# Editing an antibody Fv against a *Clostridium botulinum* mobilization protein

Target, the mobilization protein (possibly a single domain): MCTNLTKTCVFRVSEKEKKDINKKAESNNLKPSEYLRKKVLEPNMNTINDLLDLRELYIKENIDITFLNKVIADLLNLQK

Starting Fv, each chain numbered sequentially: VH: EVKLVESGGDLVKPGGSLKLSCAASGFTFSSYNMSWVRQTPDKRLEWVATINADGDIKYYPDSVKGRFTISRDNAKNTLYLQIDSLKSEDTAIYFCARGQVGIEWDYWGQGTSVTVSS VL: DIVMTQSPATLSVTPGDRVSLSCRASQTILNDLHWYQQKSHESPRLLIKFASTLMSGIPSRFSGSGSGSDFTLSINSVEPEDVGVYYCQNSLYLPATFGGGTKLEIK

The two are predicted to dock like this:
């Protein structure tokens, strides 16, 4: 999808925070701006997928998923 | 054979109280989540309470929270629903239901009827 | 609360017909959708859990499909004993909610 990014968000961080952000972006093969935009706008997808994998194991083992579903549902609502 | 038998339904006035019971047999009651589900006169189904196997975690919809209390006695294989501050919209058939892994139910009792009328 | 919308409200069929009953959730509920059958003067009976898992003892002519917000219960060759009301139910979000039901009847 071709989306024109025409606006800038600016915020201040400590030197340590900047180094941490750069390191995390690099380990994800992303530019720092791409990494931050992803984390701010699309949080928790890896966590949701991990919880869904856990849920499938619980269903297979006949373990109660009521609380796990509540957590998954809450995380899904944060993405809306 | 899994069997669930509800009792305690009655005709009551608004503001009154009832305690419903469900006698369970044919399975290890203490290993299952249990629920109450009601069916109103217009045939709509409504979940009203769930209690986990150990009895220490309880869930309710906002429509009944504070008025309904689910409990269980695993030594007696019995599920309970205490219904306080009864309203006309609580008129329904109340089913005892055995949970699967979540809030879905593989066995249901025949129900006990609660009518709230002045 | 998740609104579960079932259609049609009534489905009149001839024995042997293949039928499909629709259930739509107001937002995604993953595959946490369960189907119940309620015959006249009886309690509901769980047919299908988690959208597509057929319960033990339910005839193989019943099947479920869909995920997210659109779900279908199919009966590939309706029999007279299938007359009743079919309910779908969400279990991902609390409160757990039911659709209004689809009445299946024989012409």
């Amino acid at each position: 999808m071709c989306t024109n990014l025409t606006k800038t968000c600016v915020f201040r961080v400590s030197e340590k925070e900047k180094k941490d952000i750069n390191k995390k972006a690099e380990s994800n093969n992303l530019k720092p701006s791409e990494y931050l935009r992803k984390k701010v706008l699309e949080p928790n997808m890896n966590t949701i997928n991990d919880l869904l994998d856990l849920r499938e194991l619980y269903i297979k083992e006949n373990i109660d998923i009521t609380f796990l579903n509540k957590v998954i549902a809450d995380l899904l609502n944060l993405q809306k | 054979e899994v069997k669930l038998v509800e009792s305690g339904g009655d005709l009551v006035k608004p503001g009154g109280s009832l305690k419903l019971s469900c006698a369970a047999s044919g399975f290890t009651f203490s290993s299952y989540n249990m629920s109450w589900v009601r069916q109103t006169p217009d045939k709509r189904l409504e979940w009203v309470a769930t209690i986990n196997a150990d009895g220490d975690i309880k869930y309710y919809p906002d429509s009944v929270k504070g008025r309904f209390t689910i409990s269980r006695d695993n030594a007696k294989n019995t599920l309970y629903l205490q219904i306080d501050s009864l309203k006309s919209e609580d008129t329904a058939i109340y089913f005892c239901a055995r949970g699967q892994v979540g809030i879905e139910w593989d066995y249901w009792g025949q129900g006990t009827s609660v009518t709230v009328s002045s | 609360d998740i609104v579960m919308t079932q259609s049609p409200a009534t489905l009149s069929v001839t024995p042997g017909d293949r039928v499909s009953l629709s259930c739509r959730a107001s937002q995604t509920i993953l595959n946490d959708l369960h189907w119940y059958q309620q015959k006249s003067h009886e309690s509901p009976r769980l047919l299908i859990k988690f959208a597509s898992t057929l319960m033990s003892g339910i005839p193989s002519r019943f099947s479920g499909s869909g995920s997210g917000s659109d779900f279908t219960l199919s009966i590939n060759s309706v029999e007279p004993e299938d007359v009743g009301v079919y309910y779908c139910q969400n279990s991902l979000y609390l409160p757990a909610t039911f659709g209004g039901g689809t009445k299946l009847e024989i012409k």

All structures and binding outcomes here were predicted by computation, and none came from an assay.

## VH Y59R, VL L92G

The VH Y59R/VL L92G variant looked, in prediction, like a far worse binder than the starting design. VH Y59 (CDR-H2) had rested against target T66, and VL L92 (CDR-L3) against target N69. The variant could not be placed reliably, perhaps because flexible arginine and tiny glycine replaced those surfaces poorly.

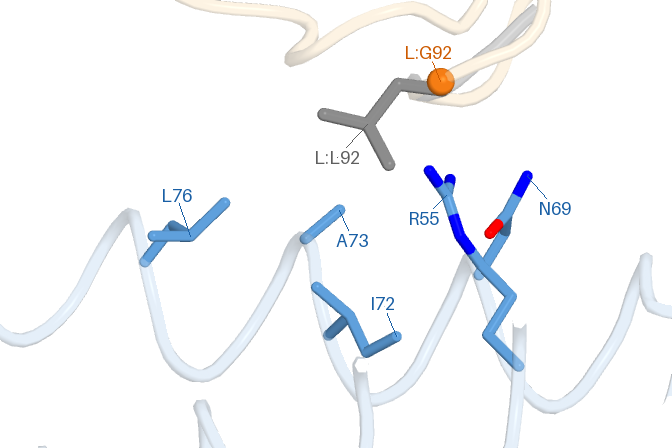
VL L92G overlaid on the earlier pose near target N69 and I72, with the old side chain gray, the new orange and target residues blue. The close-ups each come from a single predicted structure, whose polar contacts are dashed; a bond that most other predictions lack is treated as absent in the text.

## VH N33I, VL Y93F

Following VH N33I/VL Y93F, the Fv was predicted to bind more tightly. VH 33 (CDR-H1) exchanged a hydrogen bond to target D64 for packing against it. VL 93 (CDR-L3), now without its hydroxyl, kept target A73 and also reached L76, a nonpolar patch that plausibly suited phenylalanine. This variant became the current lead.

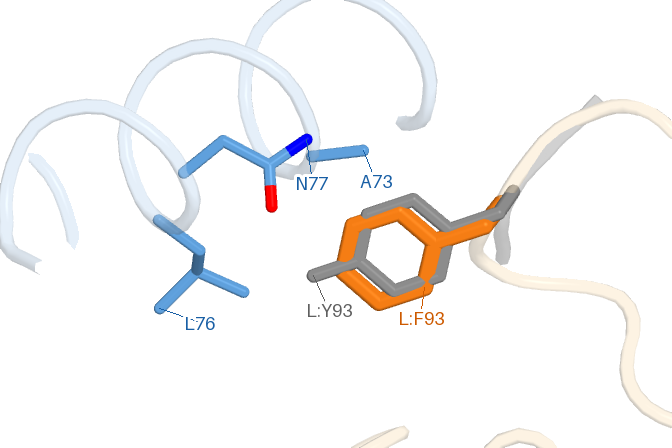
VL Y93F with target A73, L76 and N77.

## VL N31G/D32P

Once VL N31G/D32P was in CDR-L1, expected affinity was lower. VL N31 had hydrogen-bonded to target R55, while VL D32 had formed a salt bridge with R55 and a hydrogen bond to target N69. Glycine only grazed R55 and proline merely lay against it. A new VL L30 backbone bond to R55 and VL L92 contact with target I72 apparently could not replace the polar side chains.

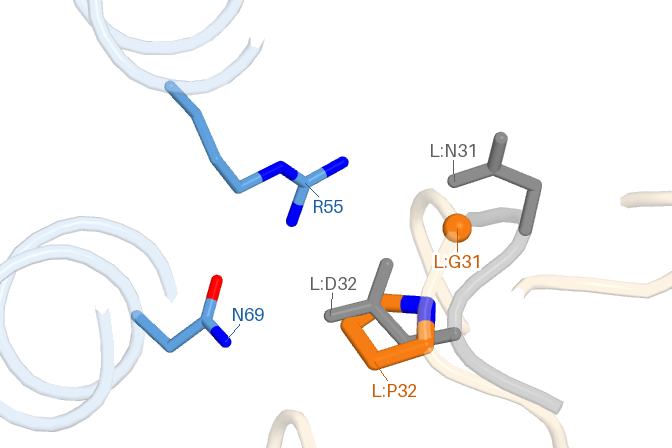
VL N31G/D32P with target R55 and N69.

## VH V101K, VL L30F

Under VH V101K/VL L30F, predicted affinity fell sharply, and no dependable pose emerged. VH V101 (CDR-H3) had nestled against target I59, N62 and I65, bonding backbone to backbone with I65. VL L30 (CDR-L1) had touched target L52 and L76. Charge in the first largely nonpolar site, or a ring in the second, may have been disruptive.

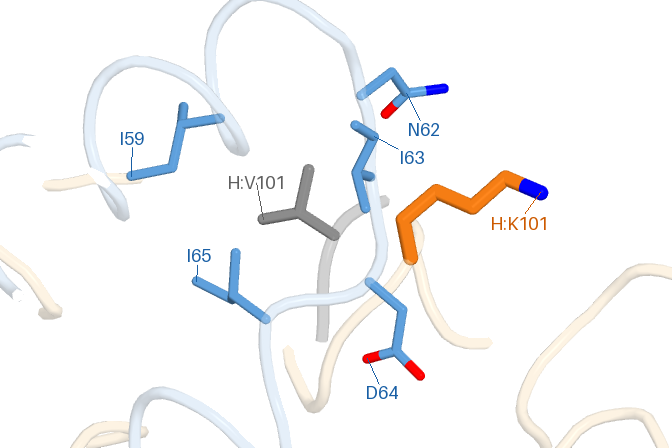
VH V101K with target I59, N62 and I65.

## VH I33Y, VL D32E

For VH I33Y/VL D32E, modelled binding was greatly diminished. The position of the Fv became uncertain, leaving unknown the fate of the contacts from VH 33 to target D64 and from VL 32 to target R55 and N69. Glutamate preserved the charge, but both replacements were longer and may have fitted badly.

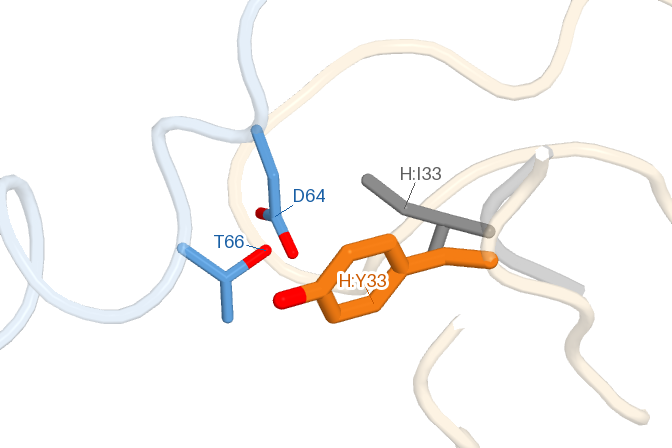
VH I33Y overlaid on the earlier pose beside target D64 and T66.

## VL Q27Y/L30I

Our model estimated that VL Q27Y/L30I boosted binding. In CDR-L1, Q27 had hydrogen-bonded to target N77 and K80. Tyrosine instead lay against target L76 and K80 and bonded to the L76 backbone, probably benefiting from combining a broad ring with a polar tip. VL I30 retained target L52 and L76, the VL S91 backbone gained a bond to target N69, and VL L92 reached target I72. This variant became the current lead.

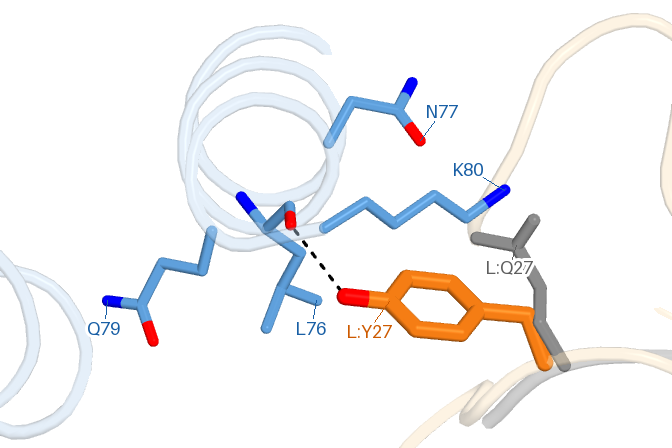
VL Q27Y with target L76, N77 and K80.

## VH Y59F/G102S, VL I30M/F50N

The VH Y59F/G102S and VL I30M/F50N combination looked computationally like a much poorer binder than the current lead. VH F59 added target F67 to T66, and VH S102 (CDR-H3) touched target I65 and bonded to N69. However, VL M30 lost target L76, and VL N50 (CDR-L2) gave up the phenylalanine's hold on target I59 and I65. VH V101 also lost target I59, while VL N31 and D32 lost hydrogen bonds to target R55 and N69, respectively. These losses presumably outweighed the gains.

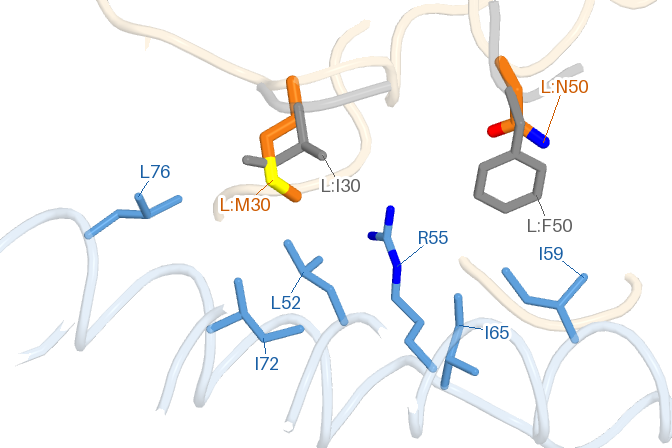
VL I30M/F50N with target L52, I59, I65 and L76.

## VH V101I, VL T28G

Following VH V101I/VL T28G, the Fv was expected to bind far less tightly. Isoleucine kept all the valine's contacts, which by now included target I63. VL T28 (CDR-L1) had touched target L76, but glycine did not, and VL Y27 and I30 lost L76 too. This suggested a loosened CDR-L1, although neither edit was tested alone.

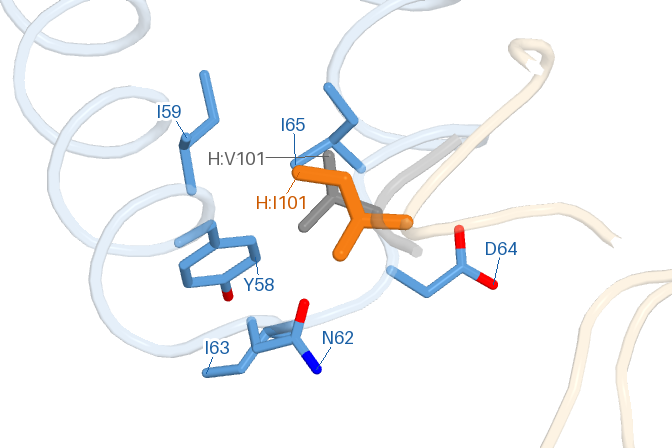
VH V101I with target I59, N62, I63 and I65.

## VH I33F/V101P

With VH I33F/V101P in the sequence, computed affinity was much lower. VH F33 still rested on target D64, but VH P101 retained only target N62, losing I59, I63, I65 and the backbone bond. Proline's constrained ring probably could not cover this isoleucine cluster as valine had.

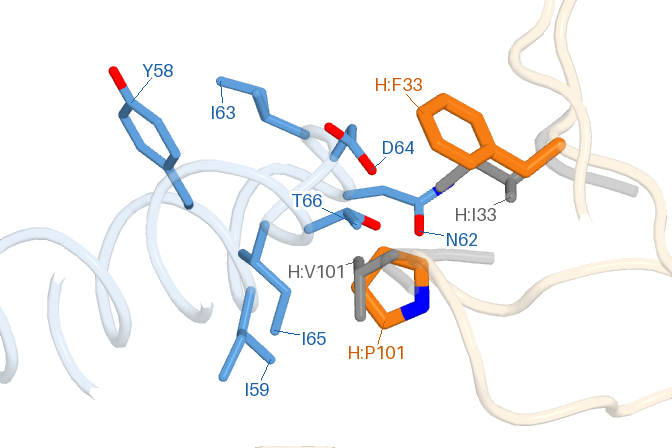
VH I33F/V101P with target I59, N62, D64 and I65.

## VL Y27D/S91Y

Under VL Y27D/S91Y, predicted affinity dropped steeply. Aspartate, presumably too short, lost the tyrosine's contacts with target L76 and K80, despite a charge complementary to lysine. VL Y91 (CDR-L3) touched target T66 but lacked the earlier backbone bond to N69, and VL L92 lost target I72.

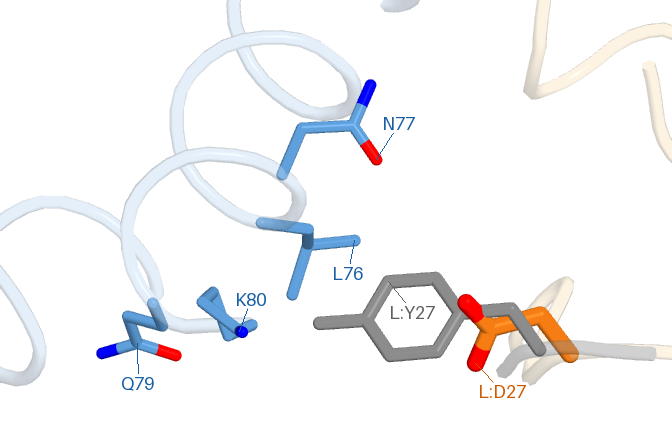
VL Y27D with target L76 and K80.

## VH S31N/G99S/Q100R, VL D32S

For VH S31N/G99S/Q100R with VL D32S, modelled binding was enhanced. VH 31 (CDR-H1) and VH 99 (CDR-H3) made no lasting target contact before or after. VH R100 settled against target N62, which glutamine had only brushed. VL S32 replaced the salt bridge to target R55 with a hydrogen bond, and both VL 32 and VL S91 lost their bonds to target N69. The contacts did not readily explain the gain, but the salt bridge was evidently dispensable here. This variant became the current lead.

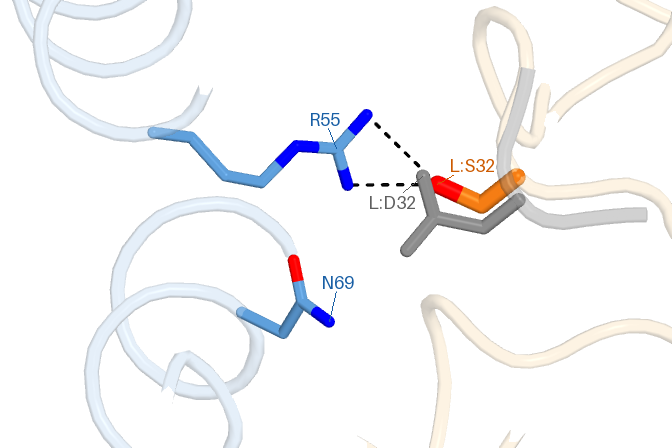
VL D32S with target R55 and N69.

## VH Y59S/V101W, VL Y27W/L94Y

Our model estimated that VH Y59S/V101W with VL Y27W/L94Y severely weakened binding, and it found no convincing pose. Serine removed the ring beside target T66, while tryptophans replaced the VH valine at the isoleucine cluster and the VL tyrosine at target L76. Any of these could have spoiled the fit. VL L94 (CDR-L3) had not engaged the target consistently.

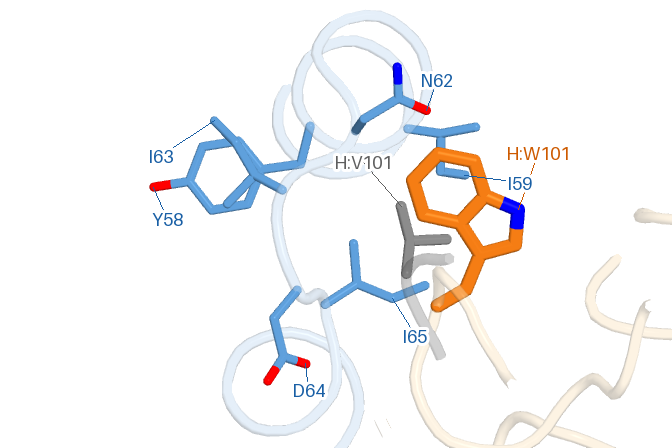
VH V101W with target I59, I63 and I65.

## VH V101A, VL Y27H/F93L/L94A

The variant combining VH V101A with VL Y27H/F93L/L94A was predicted to be a far weaker binder than the current lead. Its placement was unresolved. Smaller side chains at VH 101, VL 27 and VL 93 may have left too little surface to cover the target's isoleucines, A73 and L76.

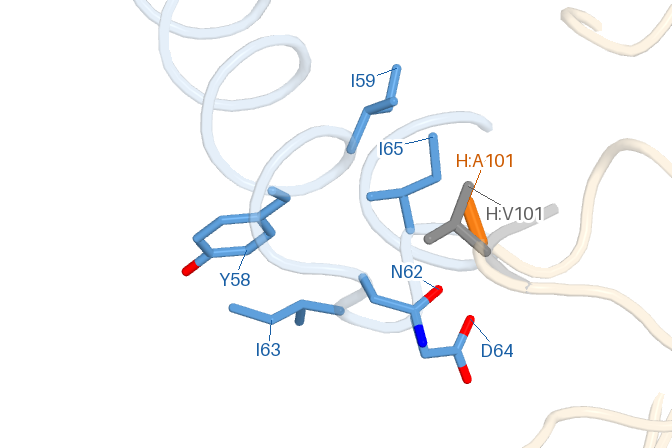
VH V101A with target I59, I63 and I65.

## VH I33Y/V101P

Following VH I33Y/V101P, much looser binding was expected. VH Y33 added a hydrogen bond to target D64 and contact with T66, while VL N31 and S91 gained bonds to target E56 and N69, respectively. VH P101 touched target N62 and D64 and this time kept the backbone bond to I65, yet again lost the packing against I59, I63 and I65. Extra hydrogen bonds seemed a poor substitute for that nonpolar contact.

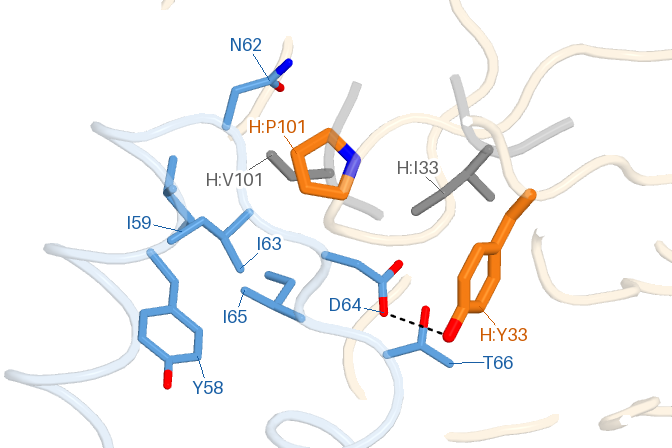
VH I33Y/V101P with target I59, D64, I65 and T66.

## VL S32R/F93S

Once VL S32R/F93S was introduced, predicted affinity was far lower, with no trustworthy pose. Arginine put a positive charge where serine had bonded to target R55, and the other edit removed the ring covering target A73 and L76. Repulsion, lost packing or both could have been responsible.

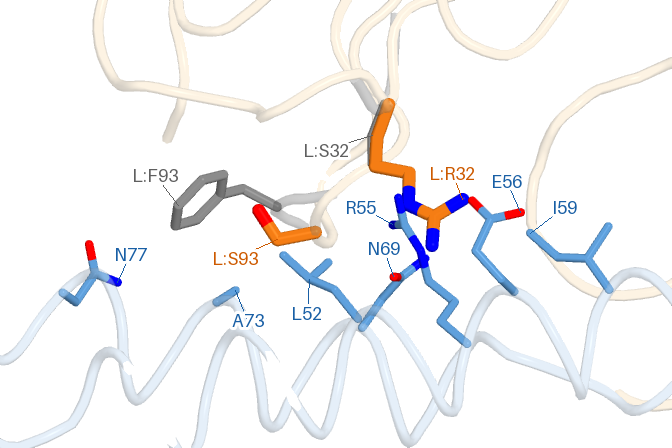
VL S32R/F93S overlaid on the earlier pose near target R55 and A73.

## VL L33V/S91G

Under VL L33V/S91G, computed affinity held roughly steady. VL 33 (CDR-L1) stayed clear of the target, and VL 91 only skimmed target N69 as either serine or glycine, so there was probably little to lose. The current lead was retained.

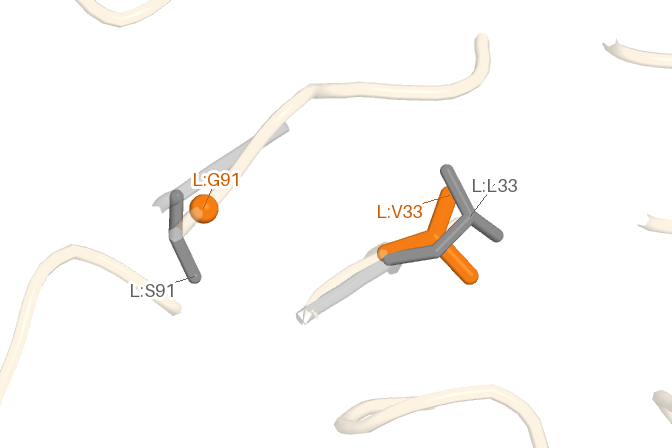
VL L33V/S91G, with no target residue near enough to draw.

## The final design

The best design carried VH S31N/N33I/G99S/Q100R and VL Q27Y/L30I/D32S/Y93F. It was predicted to bind far better than the starting Fv, with moderate confidence in its interface.

Final sequence: VH: EVKLVESGGDLVKPGGSLKLSCAASGFTFSNYIMSWVRQTPDKRLEWVATINADGDIKYYPDSVKGRFTISRDNAKNTLYLQIDSLKSEDTAIYFCARSRVGIEWDYWGQGTSVTVSS VL: DIVMTQSPATLSVTPGDRVSLSCRASYTIINSLHWYQQKSHESPRLLIKFASTLMSGIPSRFSGSGSGSDFTLSINSVEPEDVGVYYCQNSLFLPATFGGGTKLEIK

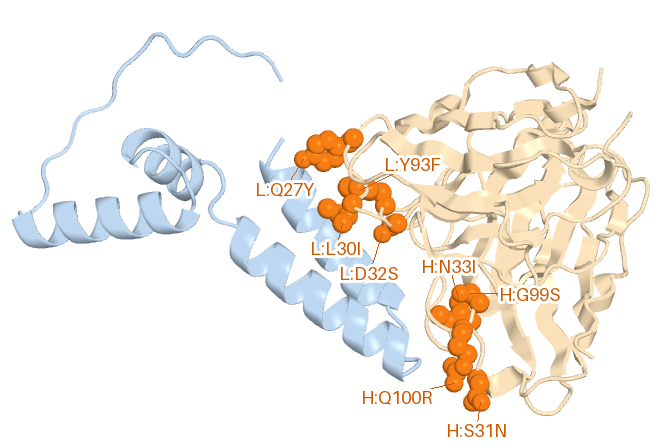
The final complex, with the target pale blue, the binder pale orange and side chains differing from the start as orange spheres.

## What the predictions favored

Because edits always came in groups, preferences at single positions remained inferences. The predictions favored covering two nonpolar patches. Target I59, I63 and I65 suited a compact branched valine at VH 101, with its backbone bond to I65, supported by phenylalanine at VL 50. The patch around target L76 suited tyrosine at VL 27, threonine at VL 28, isoleucine at VL 30 and phenylalanine at VL 93.

Target R55 was best met by short hydrogen-bonding residues at VL 31 and 32, without requiring a negative charge. VH I33, Y59 and R100 supplied packing against target D64, T66 and N62, respectively, and VL L92 against target N69 and I72.

The predictions disfavored variants with glycine or proline replacing contacting side chains, rings at VH 33, long charged residues at VL 32, or any tested replacement of VH V101. Above all, they argued against giving up coverage of either nonpolar patch, even for new hydrogen bonds.